Biochemist: The binder covers a patch of loops and helices, plus a little strand, on bacterial 6,7-dimethyl-8-ribityllumazine synthase.

The target is: MFAIVCSNFYPQISKNLLKGCIKVFEENNIEQKSWKVIEVPGAFEIPLACQKLAKTKKYKVIIALGCVIKGQTGHYEMVCKACVEGIMKIMLNFEIPIIFEVLMVNDILHAEERAQTRDWSKNKGYIGGKMALEIHNL

The starting 92-residue minibinder is: SLEEQVEALRIAVEAFVALGVKDKKIIKKQVKIFNKSLDKLQEEIRKQIREVKRKKEKGELSDEEAEEKIFFLNDQYGILQQAAGLLENNFQ

Structure prediction before any mutation:
């Protein structure tokens, strides 16, 4: 069973990432009951959601989707660091793979390109979904 | 200005959500108007980012000046994304 943790601070970006991930599941005939979406407000909240899911022992793979875009404040670096370090700790402590496709960009054009739905090979949610299937089948 | 238009749209969306309108015809019409304004402002932000990058390549802006302008525009984009989320979460 797969869990998708999706932050929605940039909801249009996050929806397109989620579409890419679901597209992979549909292409591979993965039934909807085999995956679950959990939404969180932002990337800072992703690690706790992943920890709660790992503790259930119901999921073989977790997929983290989201977007952090650098603004005028120094908040960007702290959020990115907290998210990456938190996820790494959870993966090691619970021995569960967490596919990391949280976009961390300085430019909204890059975020949109990496979440585009015109060419799925450029969509990081699609790429993450494919990686999740590969890891699940190990 | 872009900043004033973004702020005005944010305030309008928040006020409309707070009104608690229940008439489905009014909701559908107003959400369509808001989405049109959101799309227009997001495209304007994309245009301004491309212009900043062009000016930097031509030497009309320093790296630091270009970054400051882009990060400001990224913040404006974030405001529009939050407004879009409010509409979707309340009127989907």
């Amino acid at each position: 069973m797969f869990a998708i943790v999706c932050s929605n601070f940039y909801p249009q970006i996050s929806k397109n990432l989620l579409k890419g991930c679901i597209k992979v599941f549909e292409e591979n005939n993965i039934e909807q009951k085999s995956w679950k979406v959990i939404e969180v407000p932002g990337a800072f909240e992703i690690p706790l959601a992943c920890q709660k899911l790992a503790k259930t022992k119901k999921y073989k793979v977790i997929i983290a989707l989201g977007c952090v875009i650098k603004g005028q404040t120094g908040h960007y670096e702290m959020v990115c660091k907290a998210c990456v370090e938190g996820i790494m700790k959870i993966m090691l402590n619970f021995e569960i793979p967490i596919i990391f496709e949280v976009l961390m960009v300085n430019d909204i054009l890059h975020a949109e390109e990496r979440a585009q739905t015109r060419d799925w090979s450029k969509n990081k949610g699609y790429i993450g979904g494919k990686m999740a299937l590969e890891i699940h089948n190990l | 200005s872009l900043e004033e238009q973004v702020e005005a749209l944010r305030i309008a969306v928040e006020a409309f959500v707070a009104l608690g309108v229940k008439d489905k015809k009014i909701i559908k019409k107003q959400v369509k108007i808001f989405n049109k304004s959101l799309d227009k402002l997001q495209e304007e932000i994309r245009k301004q980012i491309r212009e900043v990058k062009r000016k930097k390549e031509k030497g009309e802006l320093s790296d630091e000046e270009a970054e400051e302008k882009i990060f400001f525009l990224n913040d404006q984009y974030g405001i529009l994304q939050q407004a879009a989320g409010l509409l979707e979460n309340n009127f989907q």

How do they meet?

Structural biologist: Binder helices 2 and 3 lie across target residues N8–K15, I69–Q72 and N106–E112. All these structures and outcomes are model predictions, so experiments might disagree.

Biochemist: Is binding gained or reduced with Q42H/I49V?

Structural biologist: Gained, by prediction, so this becomes the baseline. In helix 2, H42 gives up glutamine's hydrogen bond to target Q12, while V49 keeps isoleucine's hydrophobic contact with target I108 and L109. The contacts don't explain the gain.

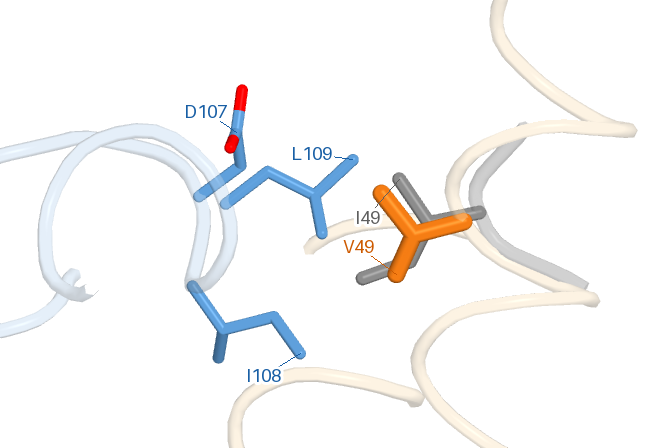
I49V beside target D107, I108 and L109, with the old side chain gray, the new one orange and target residues blue. Dashes in these pictures mark polar contacts in a single prediction; the text goes by what most predictions agree on, which may be fewer bonds.

Biochemist: Does V49T/Y77R make the binder bind better?

Structural biologist: No, it's predicted to bind far worse, with no reliable placement. Y77, in helix 3, normally nestles among target Y10, I69 and I108 and hydrogen-bonds to E112. Both replacements bring polar groups to hydrophobic surface, a likely cost.

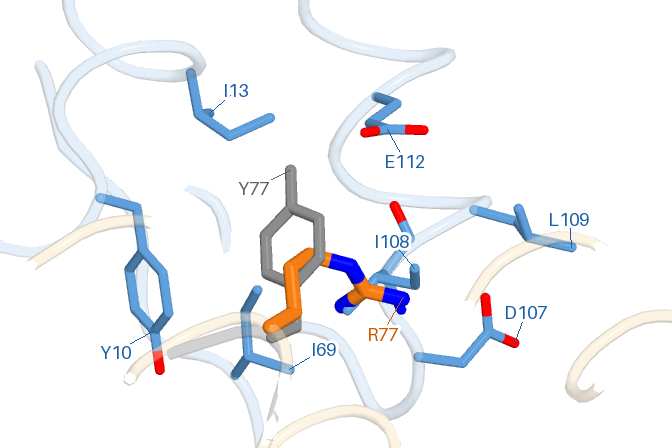
Y77R overlaid on the baseline pose, near target Y10, I69, I108 and E112.

Biochemist: Does R50V/D75T improve binding?

Structural biologist: No, modelled binding worsens. Position 50 in helix 2 only grazes target L109 either way. In helix 3, D75 rests against target G71 and hydrogen-bonds to the Q72 backbone. Threonine loses that bond, the likelier cause.

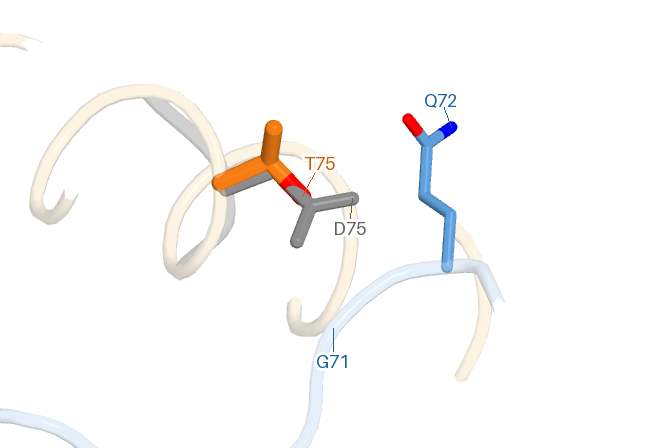
D75T beside target G71 and Q72.

Biochemist: Would V49R/Q81A hurt how the binder sticks?

Structural biologist: Yes, it's predicted to hurt badly, leaving the docking uncertain. Arginine brings a long, charged side chain to target I108 and L109. In helix 3, alanine can't reproduce Q81's hydrogen bonds to target Q12 or its reach along Y10 and P11.

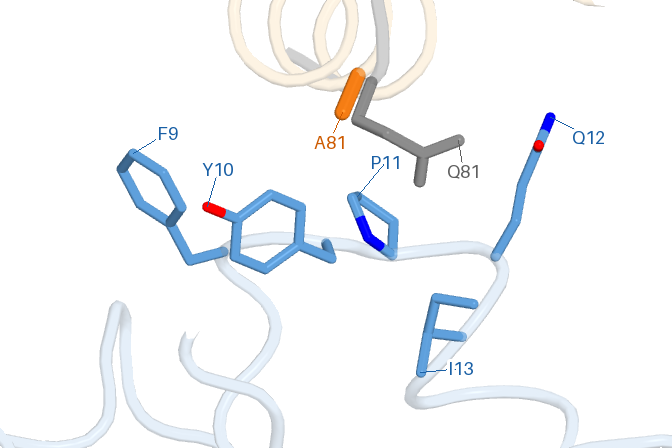
Q81A overlaid on the baseline pose, near target Y10, P11 and Q12.

Biochemist: Is binding gained or reduced with I45F/I70F?

Structural biologist: Sharply reduced in the model, with no dependable complex. I45 in helix 2 just brushes target I108, and I70 in helix 3 brushes N106. The rings may crowd the interface or the binder's own helices.

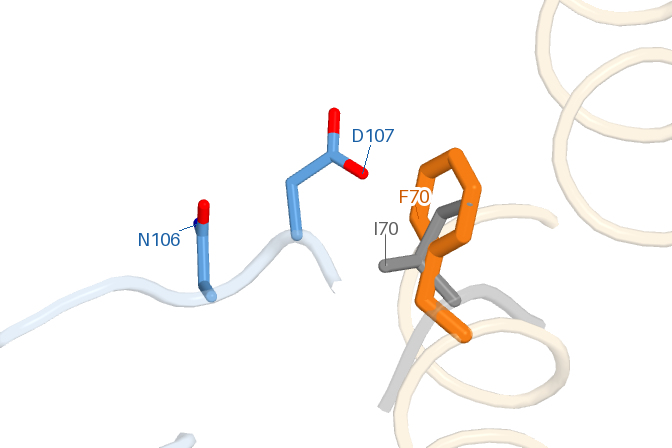
I70F beside target N106 and D107.

Biochemist: Does N74R/A84D give better binding?

Structural biologist: No, predicted binding is far worse, and no clear arrangement emerges. N74, in helix 3, lies against target I69 and I108 and hydrogen-bonds to the K70 and N106 backbones, a fit arginine is probably too long for. Further along, aspartate adds charge where A84 skims target Q12.

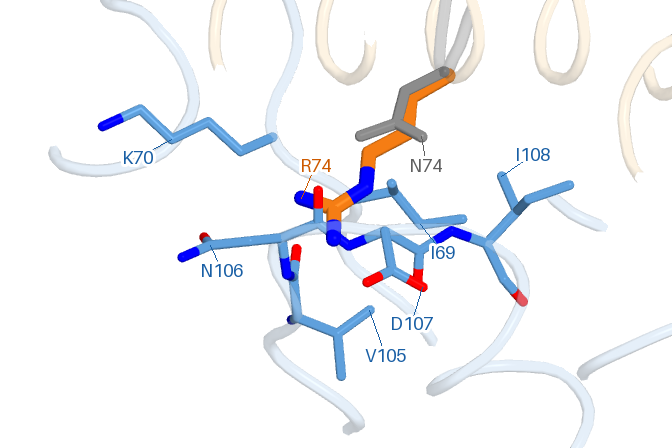
N74R overlaid on the baseline pose, near target I69, K70, N106 and I108.

Biochemist: Does I70Q/G78V improve binding?

Structural biologist: No, it's computed to worsen it. Q70 only skims target N106–I108. In helix 3, V78 presses on target F9 and Y10, where glycine hardly reached Y10. Binder A84 gains contact with Q12, but F72, Q81 and Q82 lose packing, so valine may be nudging the helix aside.

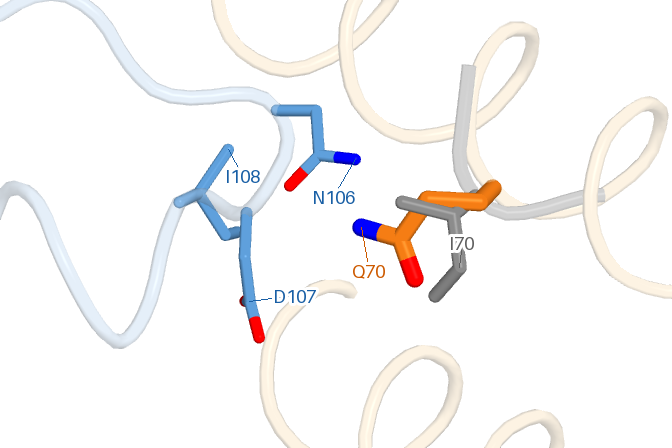
I70Q beside target N106, D107 and I108.

Biochemist: Would I45T/F71N hurt binding?

Structural biologist: Yes, the prediction worsens. In helix 3, N71 loses phenylalanine's contact with target K70 and N106 but hydrogen-bonds to the G71 backbone, and binder E67 gains a salt bridge to K70. T45 still brushes target I108, though with less hydrophobic surface. Either replacement could be responsible.

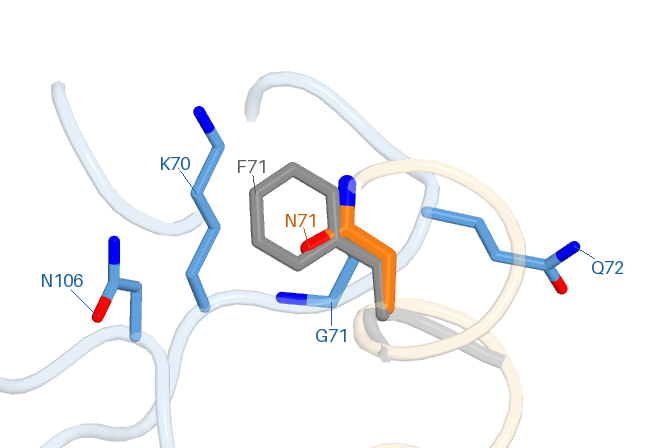
F71N beside target K70, G71, Q72 and N106.

Biochemist: Is binding gained or reduced with R50Y/G78I?

Structural biologist: Greatly reduced, the model says, and the binder's position is unresolved. R50 had little contact with target L109 to lose. I suspect isoleucine is too bulky opposite target Y10, though tyrosine may contribute.

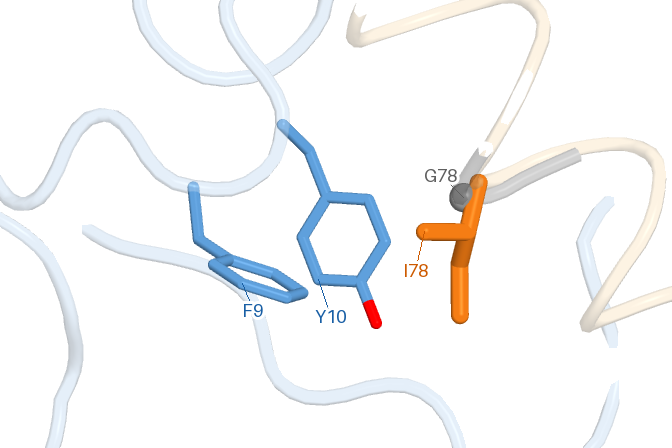
G78I beside target F9 and Y10.

Biochemist: Does N74D/Q82Y make it bind better?

Structural biologist: No, it's expected to bind far worse, without a trustworthy docking. Aspartate has asparagine's size but can't donate side-chain hydrogen bonds to the target backbone. Tyrosine also replaces the helix 3 glutamine that bonds to the backbone of target F9.

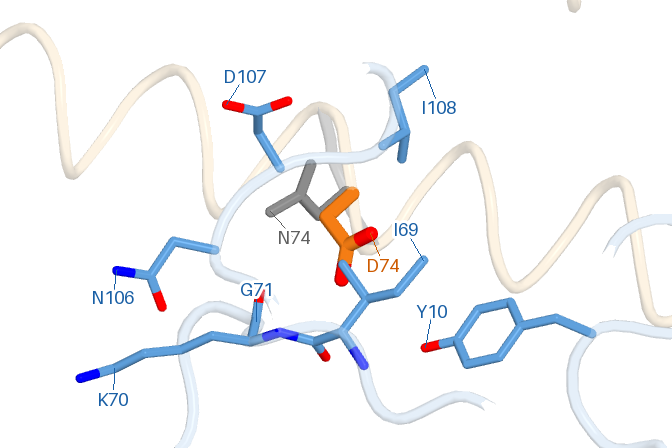
N74D overlaid on the baseline pose, near target I69, K70 and N106.

Biochemist: Does E7K/L38Y improve binding?

Structural biologist: Yes, predicted binding improves, and the baseline takes both. Position 7, in helix 1, makes no lasting target contact before or after. Y38, in helix 2, just reaches target Q12, which leucine didn't. Binder H42 gains a hydrogen bond to target E112, while R46 and Q82 lose some packing. The benefit may be indirect.

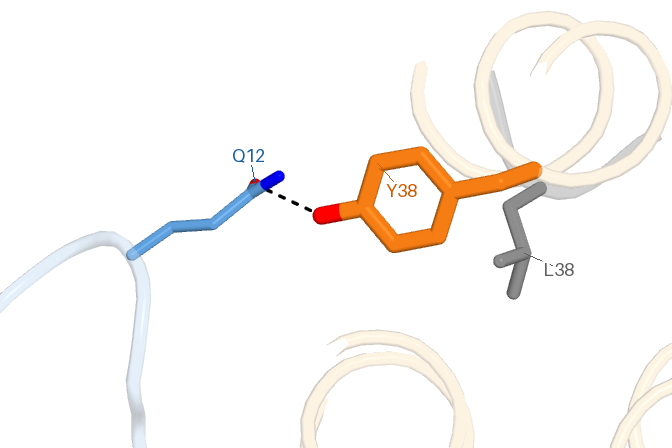
L38Y beside target Q12.

Biochemist: Would Y38Q/G85I hurt binding?

Structural biologist: Yes, it's predicted to. Q38 loses the light contact with target Q12. In helix 3, I85 leans on target P11, which glycine only grazed. Binder Q82 regains packing on F9, but Y77 loses its hydrogen bond to E112 and Q81 its bond to the Q12 backbone, apparently a poor trade.

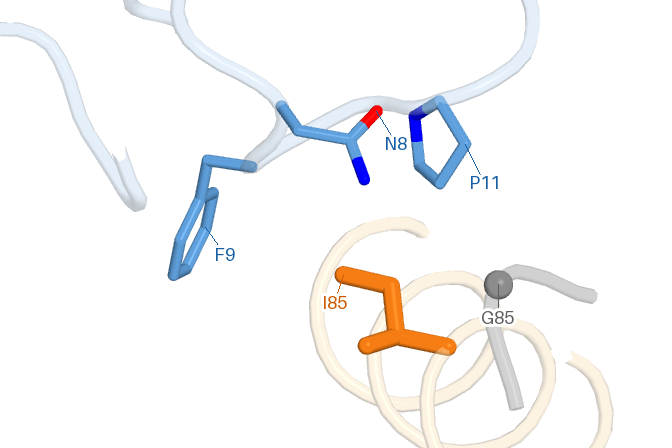
G85I beside target N8, F9 and P11.

Biochemist: Is binding gained or reduced with I45W/N74I?

Structural biologist: Heavily reduced by prediction, with no convincing complex. Isoleucine's side chain can't make N74's bonds to the target K70 and N106 backbones, and tryptophan may overfill the space near target I108.

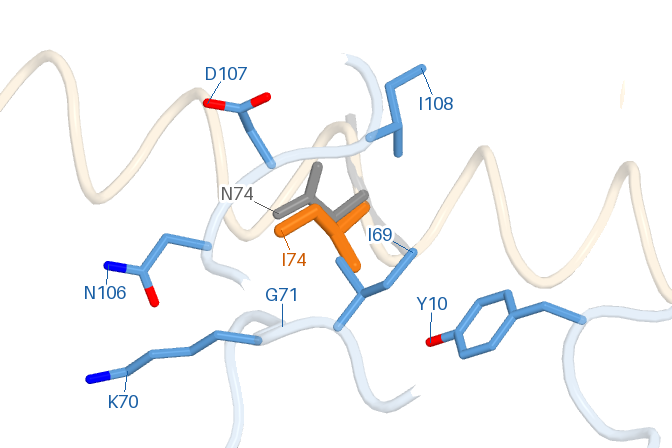
N74I overlaid on the baseline pose, near target I69, K70 and N106.

Biochemist: Does G78H/Q82R give better binding?

Structural biologist: No, modelled binding drops. H78 meets target F9 and Y10, but R82 loses glutamine's bond to the F9 backbone, and binder D75 loses its packing on target G71. Again, extra bulk at 78 may shift the helix.

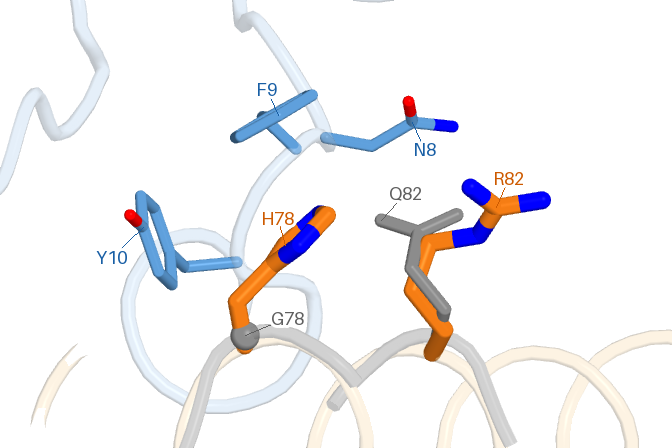
G78H/Q82R beside target N8, F9 and Y10.

Biochemist: Does R46K/G85E improve binding?

Structural biologist: No, it's predicted to weaken it. In helix 2, K46 keeps arginine's contact with target L109 and salt bridge to E112. E85 meets target P11 and pairs with K15, and binder F71 picks up contact with N106. These contacts don't account for the decline.

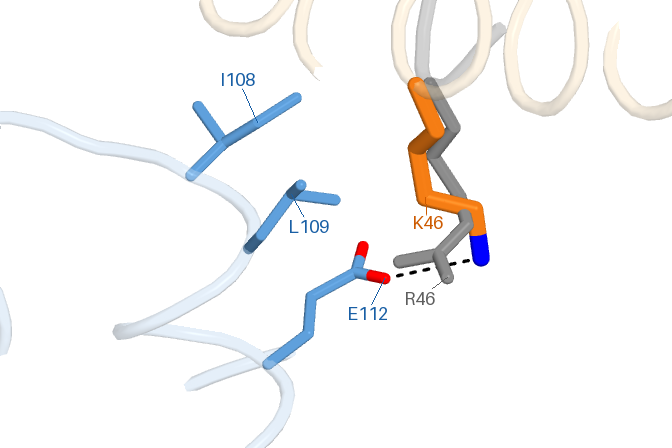
R46K beside target I108, L109 and E112.

Biochemist: Would I70M/F71N hurt binding?

Structural biologist: No, it should help, according to the model, and both join the baseline. M70 rests on target D107 as isoleucine did. N71 keeps contact with target K70–Q72 and adds a bond to the G71 backbone. Binder E67 pairs with K70, and D75 settles against Q72. An amide plausibly suits this loop's exposed backbone, but F71N fared worse alongside I45T on an earlier baseline, so context matters.

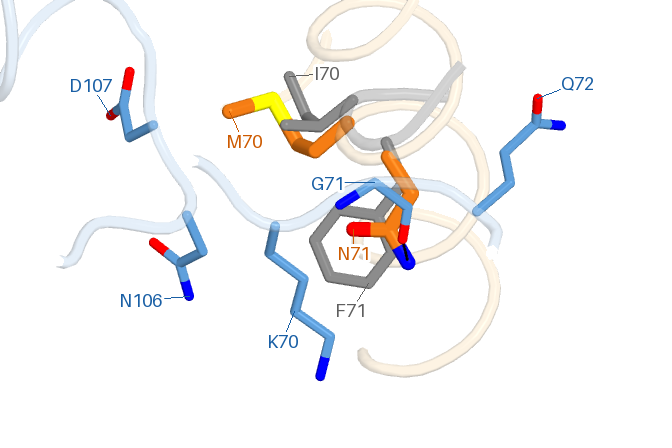
I70M/F71N beside target K70, G71, Q72, N106 and D107.

Biochemist: Is binding gained or reduced with G78A/A84K?

Structural biologist: Neither; the prediction is about the same, so the baseline stays. A78 makes fuller contact with target Y10 than glycine, and K84 lies against target Q12 as alanine did.

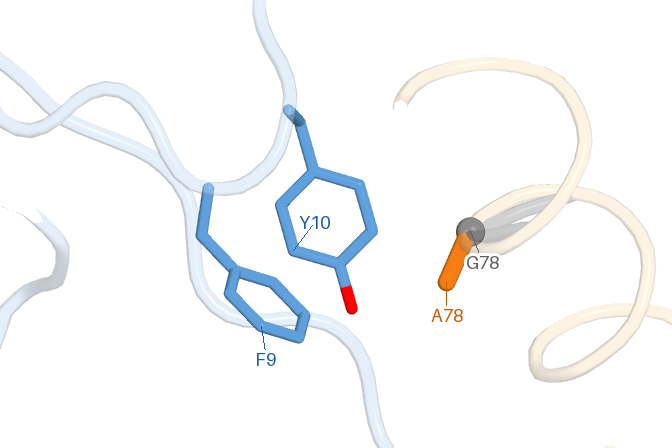
G78A beside target F9 and Y10.

Biochemist: Does R46K/K53F make it bind better?

Structural biologist: No, computed binding is far worse, and the placement is doubtful. Phenylalanine can't form the salt bridge from K53, in helix 2, to target D107. R46K kept its contacts earlier, so K53F is the stronger suspect.

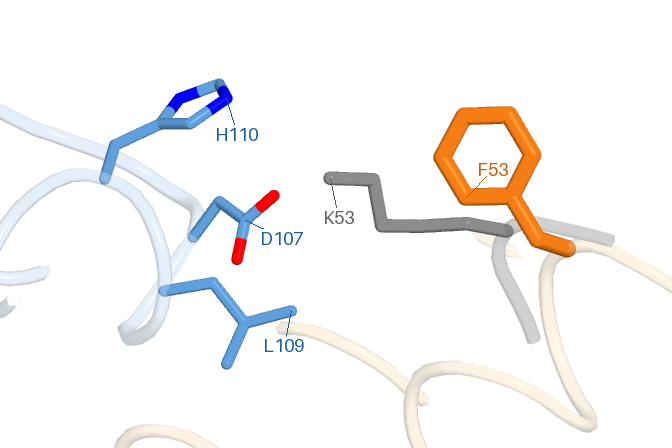
K53F overlaid on the baseline pose, near target D107, L109 and H110.

Biochemist: Does S1N/G78A improve binding?

Structural biologist: No, it's predicted to be roughly neutral and isn't kept. Position 1, at the binder's tip, has no persistent target contact either way. A78 again touches target Y10, so a methyl group seems to fit there.

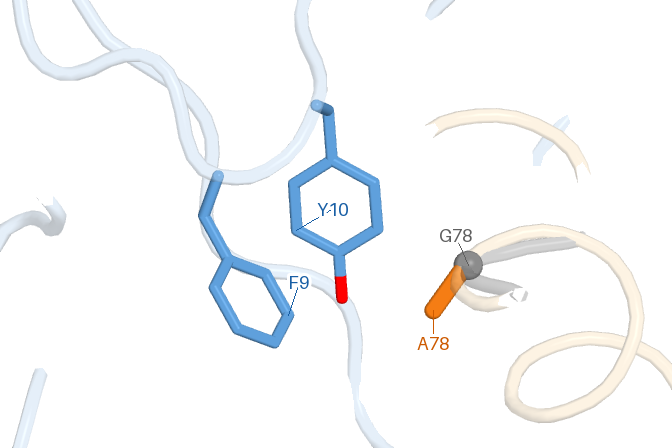
G78A beside target F9 and Y10.

Biochemist: Which design comes out best?

Structural biologist: The one carrying E7K/L38Y/Q42H/I49V/I70M/F71N. It's predicted to bind far better than the start, with a confidently modelled interface.

Its sequence is: SLEEQVKALRIAVEAFVALGVKDKKIIKKQVKIFNKSYDKLHEEIRKQVREVKRKKEKGELSDEEAEEKMNFLNDQYGILQQAAGLLENNFQ

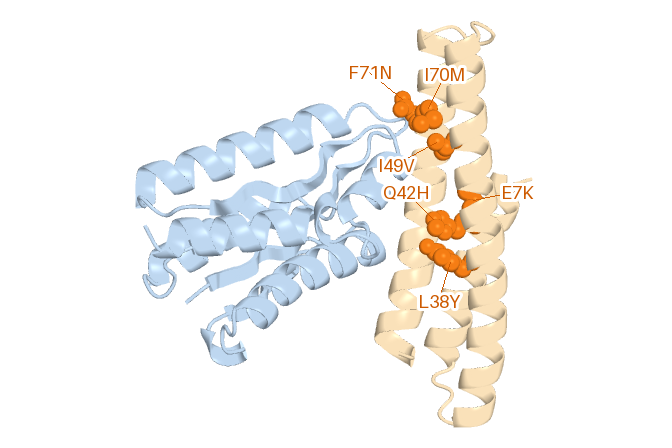
The whole final complex, with the target pale blue, the binder pale orange and side chains that differ from the start as orange spheres.

Biochemist: What does this target want from a binder?

Structural biologist: Replacements came in pairs, so individual roles are inferred. The predictions favor hydrophobic contact around target I108, from binder V49 and Y77, ringed by polar partners. Binder N74, D75, Q81 and Q82 hydrogen-bond to target backbone, as does N71 in the right context. Binder R46 and K53 supply positive charge for target E112 and D107, with H42 and Y77 also bonding to E112. Binder E67 and E88 supply negative charge for target K70 and K15.

The predictions favor keeping asparagine at binder position 74, isoleucine at 45, glycine or alanine at 78 and glycine at 85. They argue against polar residues at 49, arginine at 77, losing the charge at 53, and bulk that adds contacts at the expense of existing hydrogen bonds.